Designing a minibinder against RecX

The starting design is a 63-residue minibinder with three helices, set against a largely helical surface of the regulatory protein RecX from Candidatus Pelagibacterales.

Target sequence: MDKNKNYTEIEGKALWYLQRYASSSNNLRQYLRRKTKDTHLNYGSHEIIEKIIRSFETQNILNDKIFSESKIRSYLNKGWAFKKINNKLLELGISKDVASECISEFANSNDDIELISAIKLAKKRSIGPFRKSELNDKLKMKEYGILSRAGFSYSLCKKVLNELNLEEIDLINNEG

Starting binder: SAELRRRFLAVLRERQQPRDPDDPRYRRFLVRQLAARIPSLSEETLDSFLRFAEDDDDPPPPD

Modelled complex:
């Protein structure tokens, strides 16, 4: 019985996954369980995996808060609302408490952060104040759909699509 | 050995940009944490890591 050999084998696999894909603790746990389940590594694997997870957390190799902060910045740059970001963090294995805490920190850091995100999406998709086509009922529905699928509230969709002009947007972007 | 540790570091320095739109700050943080562990990682762990680096894997990320 060679528990030390299994530990080092699974640890190497964990390090490879992390350096390639960056991960929450829960996603790494599930990955390692999947990769060991029907192999010679299955003996005692549950306990070994938990030891590796705890070790990586202690060493700050795994850190769900720092991972979540990185993901939130990335998703805000893509033009996502916090509602969509929260759901994505849960999909990535982040606990409700950590996701809520991280999102609240971003929301409290800048009252306009979600508005800026919506403006980024509107600019990327050439909608609202960035529109290059004549507005009609079909385009109105398409524009609301784009922002709605990114998780923005109706009131924020309305503000970005119907109420802001380019001068106001420039002022908002330069205050941040 | 020193060669295993050098190869580990070389893998860490390789960029994995097309499949992961991660924040470059987070990638740099992660590489720093992993590099700090190089002296304490066993040769068996380094060897396991490098075997996966050679295996051309495509694990499905939930990204």
């Amino acid at each position: 019985m060679d528990k030390n050999k299994n530990y080092t084998e699974i640890e190497g696999k964990a390090l490879w996954y992390l350096q390639r894909y960056a991960s929450s603790s829960n996603n790494l746990r599930q990955y390692l369980r999947r990769k060991t389940k029907d192999t010679h590594l299955n003996y005692g694997s549950h306990e070994i995996i938990e030891k590796i997870i705890r070790s990586f957390e202690t060493q700050n190799i795994l850190n769900d808060k720092i991972f979540s902060e990185s993901k939130i910045r990335s998703y805000l740059n893509k033009g996502w609302a916090f509602k969509k970001i929260n759901n994505k963090l849960l999909e990535l294995g982040i606990s409700k408490d950590v996701a809520s805490e991280c999102i609240s920190e971003f929301a409290n850091s800048n009252d306009d952060i979600e508005l800026i995100s919506a403006i980024k999406l509107a600019k990327k998709r050439s909608i609202g104040p960035f529109r290059k086509s004549e507005l009609n009922d079909k385009l109105k529905m398409k524009e609301y759909g784009i922002l709605s699928r990114a998780g923005f509230s109706y009131s924020l969709c309305k503000k970005v699509l119907n109420e802001l002009n380019l001068e106001e947007i420039d002022l908002i972007n330069n205050e941040g | 050995s020193a060669e295993l540790r050098r190869r580990f570091l070389a893998v860490l320095r390789e960029r994995q940009q097309p499949r992961d739109p991660d924040d470059p700050r987070y990638r740099r943080f992660l590489v720093r944490q992993l590099a700090a562990r190089i002296p304490s990682l066993s040769e068996e762990t380094l060897d396991s890591f490098l075997r996966f680096a050679e295996d051309d894997d495509d694990p499905p990320p939930p990204d």

The binder's second helix lies against RecX Ile61, Ile66 and Phe67, its third runs along RecX Thr8 to Gln19, and an acidic loop reaches RecX Lys71 and Arg73. Every structure here, and every gain, loss or tie, is a computational estimate, with nothing measured. Each round alters the parent sequence, the best binder so far. Residues belong to the binder unless marked as the target's or as RecX.

1. Problem: What happens on changing aspartate 23 to methionine and aspartate 55 to glutamate? Solution: Predicted affinity is about the same, and the parent stays. Loop residue 23 trades a salt bridge with RecX Arg73 for packing against RecX Phe67 and Lys71, perhaps an even exchange. Position 55 makes no lasting contact either way.

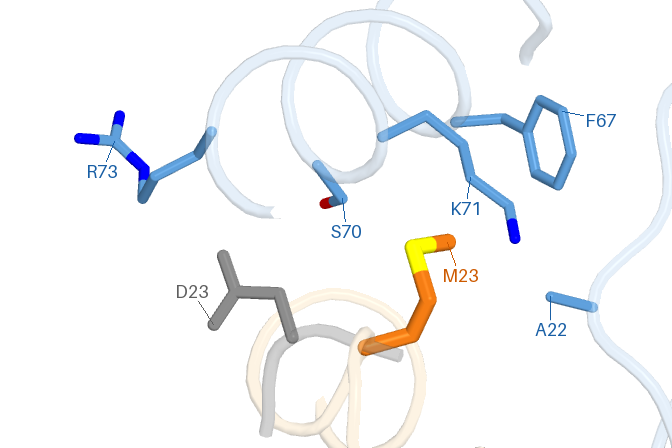
Aspartate 23 to methionine near RecX Phe67, Ser70, Lys71 and Arg73, with the old side chain gray, the new orange and target residues blue. Each close-up shows one of several predicted models, with close polar atoms joined by dashes; the text counts only contacts that most of the models share.

2. Problem: How does the binder fare with tyrosine 26 to glutamate and arginine 51 to tryptophan? Solution: It is far less likely to bind, by the model, and the pair is dropped. No reliable pose emerges. Tyr26 normally rests on RecX Ala22, Ile66, Phe67 and Ser70, a largely nonpolar patch probably unsuited to a charge, while tryptophan cannot keep Arg51's salt bridge to RecX Glu9.

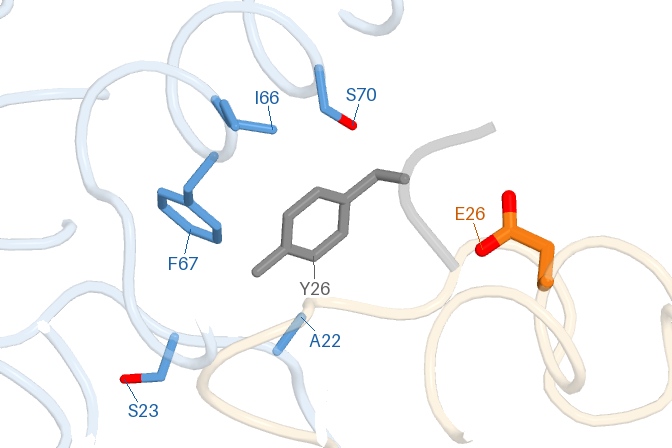
Tyrosine 26 to glutamate, overlaid on the earlier pose near RecX Ala22, Ile66, Phe67 and Ser70.

3. Problem: What follows from phenylalanine 29 to isoleucine with serine 48 to valine? Solution: Predicted affinity is much lower, so neither is kept. The model cannot place this variant confidently. Isoleucine may not reach RecX Ile66 as Phe29 does, and valine lacks a hydroxyl for Ser48's hydrogen bond to the RecX Glu9 backbone.

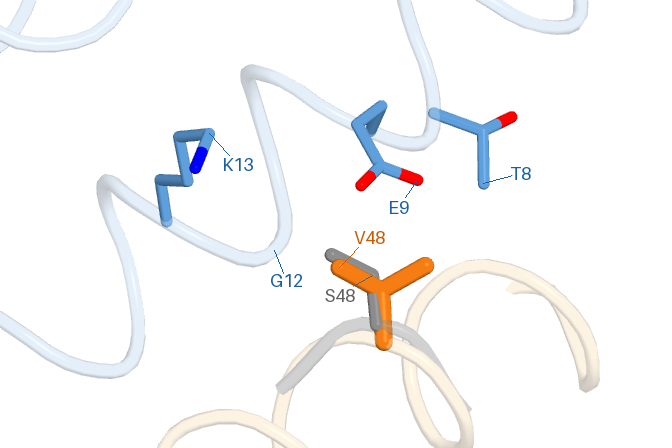
Serine 48 to valine beside RecX Glu9, Gly12 and Lys13.

4. Problem: And aspartate 23 to valine with glutamine 33 to asparagine? Solution: The parent stands, as predicted affinity is lower. Val23 gives up RecX Arg73 and Ser70 and only grazes RecX Lys71, lacking methionine's compensating contacts. The shorter Asn33 hydrogen-bonds to the RecX Asn60 backbone but leaves RecX Ile61. New packing by Asp22 and Leu30 apparently falls short.

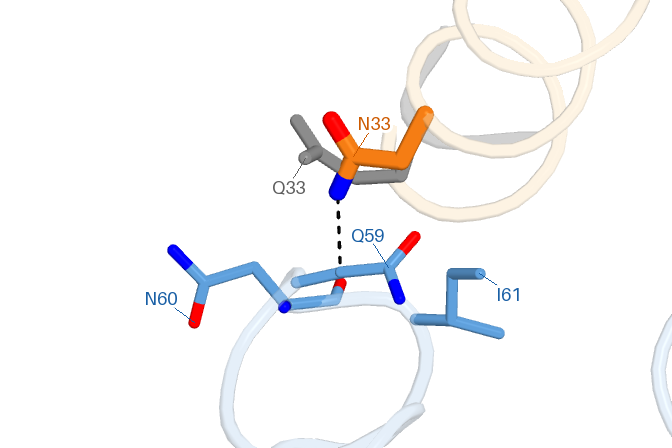
Glutamine 33 to asparagine beside RecX Gln59, Asn60 and Ile61.

5. Problem: Suppose we change phenylalanine 8 to isoleucine and glutamine 33 to isoleucine? Solution: By the model, binding is far less likely, and both are discarded. The pose becomes uncertain. Phe8 only brushes RecX Leu15 but may support the binder's fold, and branched isoleucine may fit poorly where Gln33 meets RecX Asn60 and Ile61.

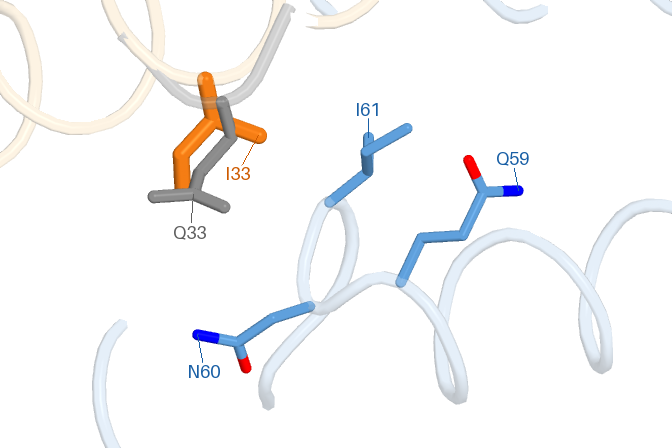
Glutamine 33 to isoleucine near RecX Gln59, Asn60 and Ile61.

6. Problem: What comes of aspartate 20 to glutamate and serine 42 to glycine? Solution: Predicted affinity is lower, leaving the parent in place. Glu20 preserves the salt bridge to RecX Lys71, and Gly42 loses just a faint touch on RecX Thr8. The contacts hardly explain this result.

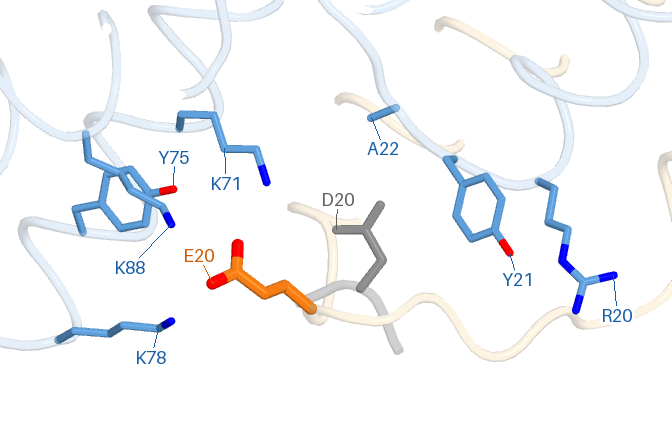
Aspartate 20 to glutamate near RecX Lys71, Tyr75 and Lys78.

7. Problem: How about phenylalanine 52 to leucine and proline 59 to arginine? Solution: The variant is more likely to bind, by the model, and becomes the parent sequence. Leu52 keeps the packing on RecX Lys13 and Trp16, so a ring seems unnecessary here. Tail residue 59 loses its backbone hydrogen bond to RecX Tyr21 and now skims RecX Arg20, while Gln33 gains one to the RecX Asn60 backbone. Neither change can be credited alone.

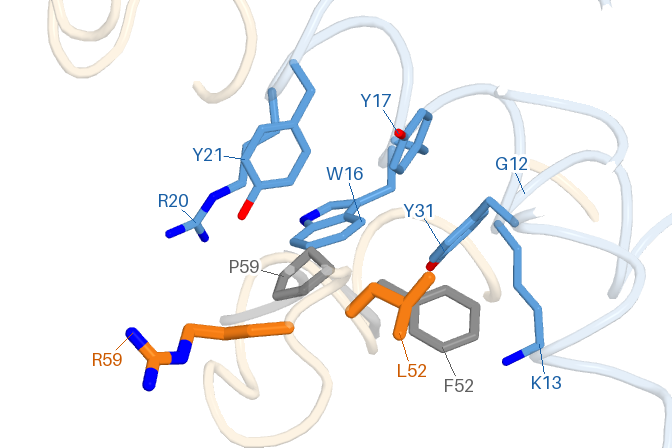
Phenylalanine 52 to leucine and proline 59 to arginine, with RecX Lys13, Trp16, Arg20 and Tyr21.

8. Problem: What do arginine 51 to methionine and aspartate 63 to leucine do? Solution: Predicted affinity falls steeply, and the pair is rejected. No dependable pose is found. Neutral methionine cannot form Arg51's salt bridge with RecX Glu9, a likelier cause than losing the terminal Asp63's glancing contact with RecX Lys88.

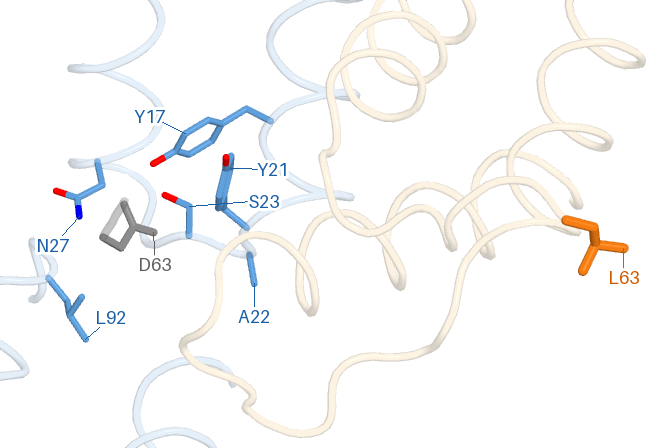
Aspartate 63 to leucine, overlaid on the earlier pose near RecX Tyr17, Tyr21 and Leu92.

9. Problem: Where do phenylalanine 29 to arginine and aspartate 63 to asparagine lead? Solution: To a binder far less likely to bind, by the model, so the parent remains. Its placement is unresolved. Arginine puts a charge where Phe29 covers the nonpolar RecX Ile66. Together with round 3, this suggests the ring matters more than Asp63's marginal contact.

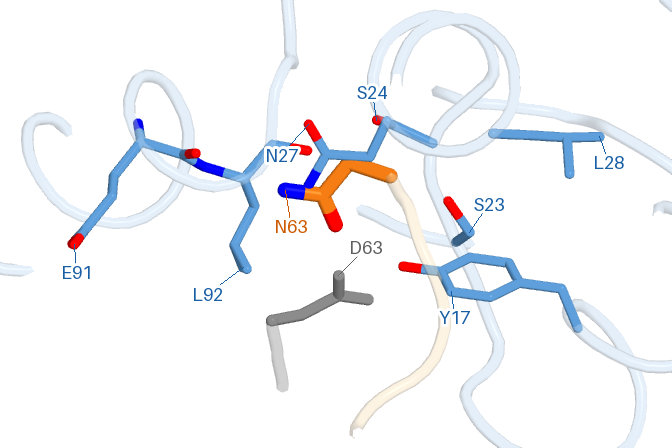
Aspartate 63 to asparagine, overlaid on the earlier pose near RecX Ser24, Asn27 and Glu91.

10. Problem: What is the effect of arginine 27 to glutamine with serine 48 to glutamate? Solution: Predicted affinity is lower, and neither is carried forward. Gln27 loses the hydrogen bond to the RecX Gln19 backbone. Glu48 pairs with RecX Lys13, but gives up serine's hydrogen bond and brings negative charge beside RecX Glu9. Arg51's salt bridge and Phe49's contact with RecX Gly12 also vanish, suggesting crowding.

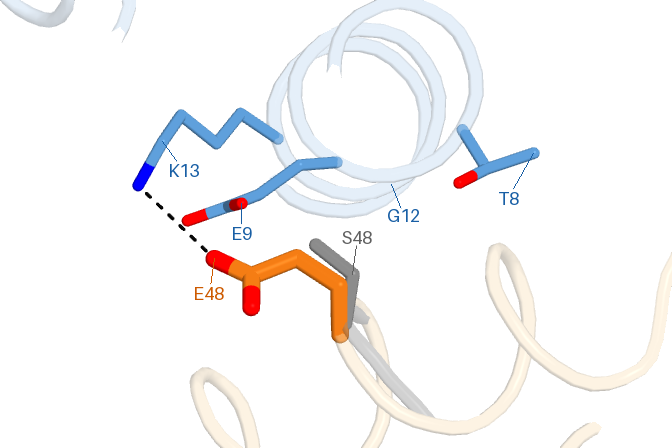
Serine 48 to glutamate with RecX Glu9, Gly12 and Lys13.

11. Problem: What if we change valine 11 to asparagine and arginine 27 to tyrosine? Solution: The model makes binding much less likely, and we keep the parent. There is no trustworthy pose. Tyrosine may be unable to reproduce Arg27's hydrogen bond to the RecX Gln19 backbone. Val11 scarcely meets that residue, though asparagine could weaken the first helix.

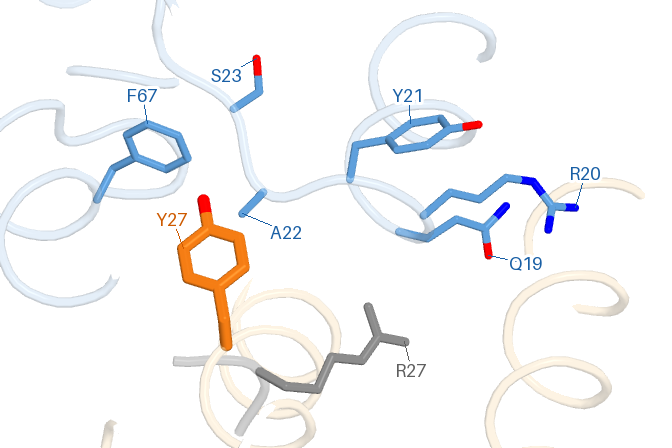
Arginine 27 to tyrosine near RecX Gln19, Arg20 and Tyr21.

12. Problem: How do arginine 25 to glutamate and arginine 37 to isoleucine compare? Solution: Predicted affinity is essentially unchanged, so the parent stays. Glu25 removes a like-charge encounter with RecX Arg73. Ile37 keeps RecX Ile61 but loses the hydrogen bond to RecX Gln59. Elsewhere, Phe8 settles onto RecX Leu15 and Asp20 loses its salt bridge. Gains and losses may cancel.

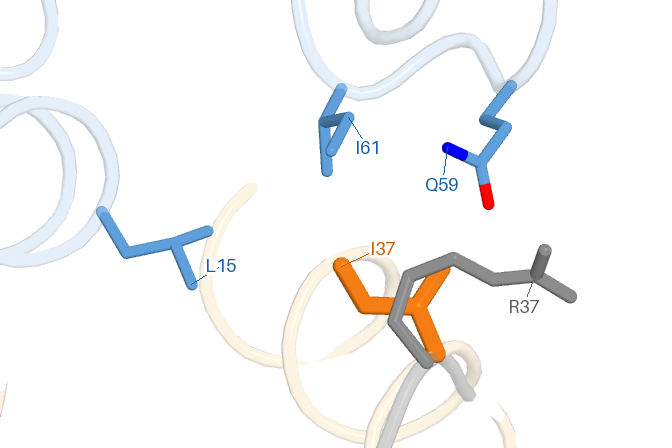
Arginine 37 to isoleucine with RecX Leu15, Gln59 and Ile61.

13. Problem: What about leucine 12 to valine with aspartate 63 to leucine? Solution: Binding is about as likely as before, by the model, and the pair is not adopted. The smaller Val12 draws back from RecX Gln19, Leu63 has no stable partner, and Asp20 adds a backbone hydrogen bond to RecX Lys71. Since Leu63 is tolerated here, the Arg51 change probably explains round 8.

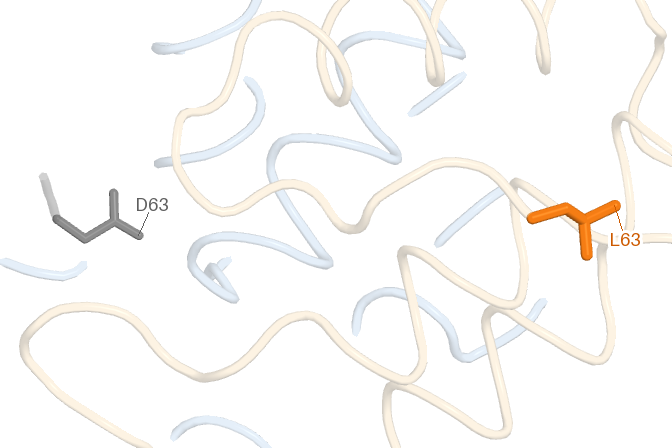
Aspartate 63 to leucine, with the old binder overlaid on the new pose and no target residue near enough to draw.

14. Problem: What results from threonine 45 to tyrosine and leucine 52 to aspartate? Solution: Predicted affinity is far lower, and both are set aside. The model finds no convincing arrangement. Bulky tyrosine may not fit where Thr45 hydrogen-bonds to RecX Glu11, and aspartate is probably a poor partner for the RecX Trp16 ring, which leucine and phenylalanine both cover.

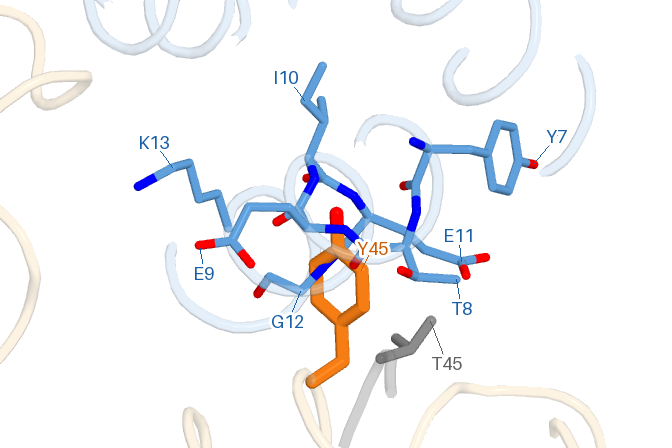
Threonine 45 to tyrosine, overlaid on the earlier pose near RecX Thr8, Glu11 and Gly12.

15. Problem: How does the design respond to aspartate 57 to proline and aspartate 58 to asparagine? Solution: Predicted affinity is higher, and this becomes the parent sequence. Position 57 has no steady contact before or after. Residue 58 gives up a salt bridge with RecX Lys35 and lightly meets RecX Arg20, while Asp56 now packs on RecX Trp16. A stiffer, less acidic tail may position Asp56 better, though the two changes cannot be separated.

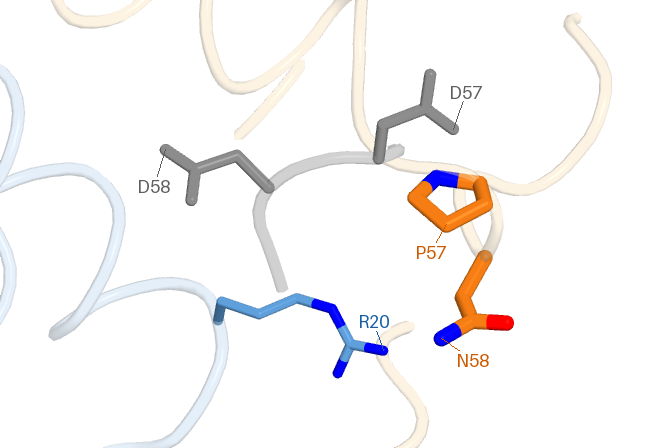
Aspartate 57 to proline and aspartate 58 to asparagine near RecX Arg20, with the old binder overlaid on the new pose.

16. Problem: What happens with phenylalanine 8 to tyrosine and phenylalanine 49 to leucine? Solution: The variant is far less likely to bind, by the model, and is dropped. Its pose is undetermined. Phe49 spans RecX Gly12, Leu15, Trp16 and Gln19, a surface leucine may underfill, while tyrosine adds a polar hydroxyl where Phe8 packs on RecX Leu15.

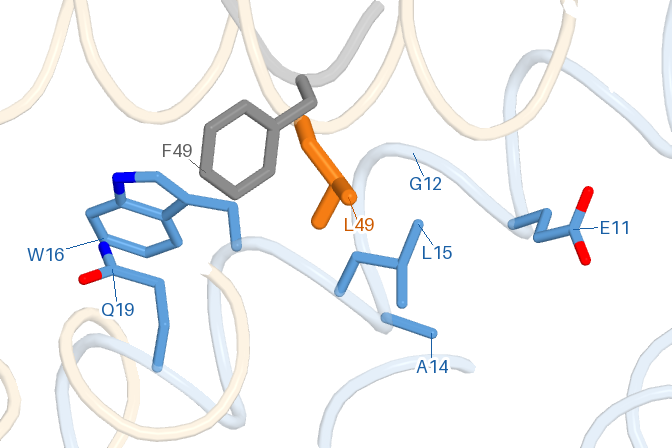
Phenylalanine 49 to leucine, overlaid on the earlier pose near RecX Gly12, Leu15, Trp16 and Gln19.

The best design comes from round 15 and carries Leu52, Pro57, Asn58 and Arg59. Its interface is confidently modelled, and its predicted affinity is higher than the starting design's.

Final binder: SAELRRRFLAVLRERQQPRDPDDPRYRRFLVRQLAARIPSLSEETLDSFLRLAEDDPNRPPPD

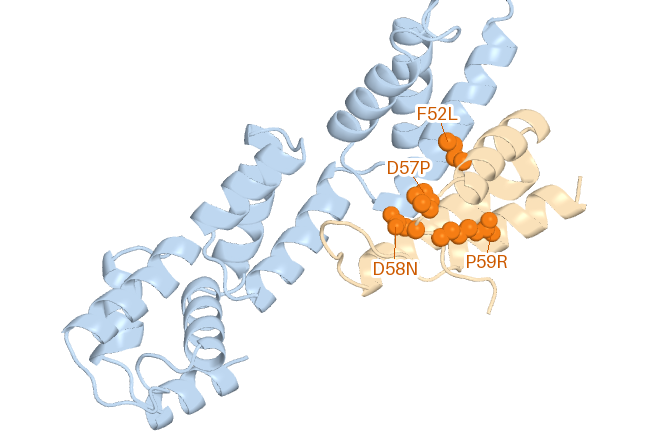
The final complex, with RecX pale blue, the binder pale orange and side chains that differ from the start as orange spheres.

What does RecX want from a binder? Because changes come in pairs, each preference is an inference. The predictions favor aromatic side chains on its nonpolar patches: Tyr26 and Phe29 around RecX Ile66, and Phe49 and Phe8 around RecX Leu15, with a hydrophobic residue such as Leu52 on RecX Trp16.

They also favor well-fitted polar partners: small Thr45 and Ser48 at RecX Glu11 and Glu9, positive Arg51 at RecX Glu9, Arg27 and Gln33 reaching the target's backbone, and loop aspartates facing RecX Lys71. The tail offers room for adjustment, and fares best in the model when Asp56 meets RecX Trp16 and Arg20. The predictions argue against charges at binder positions 26, 29 and 52, smaller side chains in place of Phe8, Phe29 or Phe49, added bulk at 45 and 48, and loss of either Arg27 or Arg51.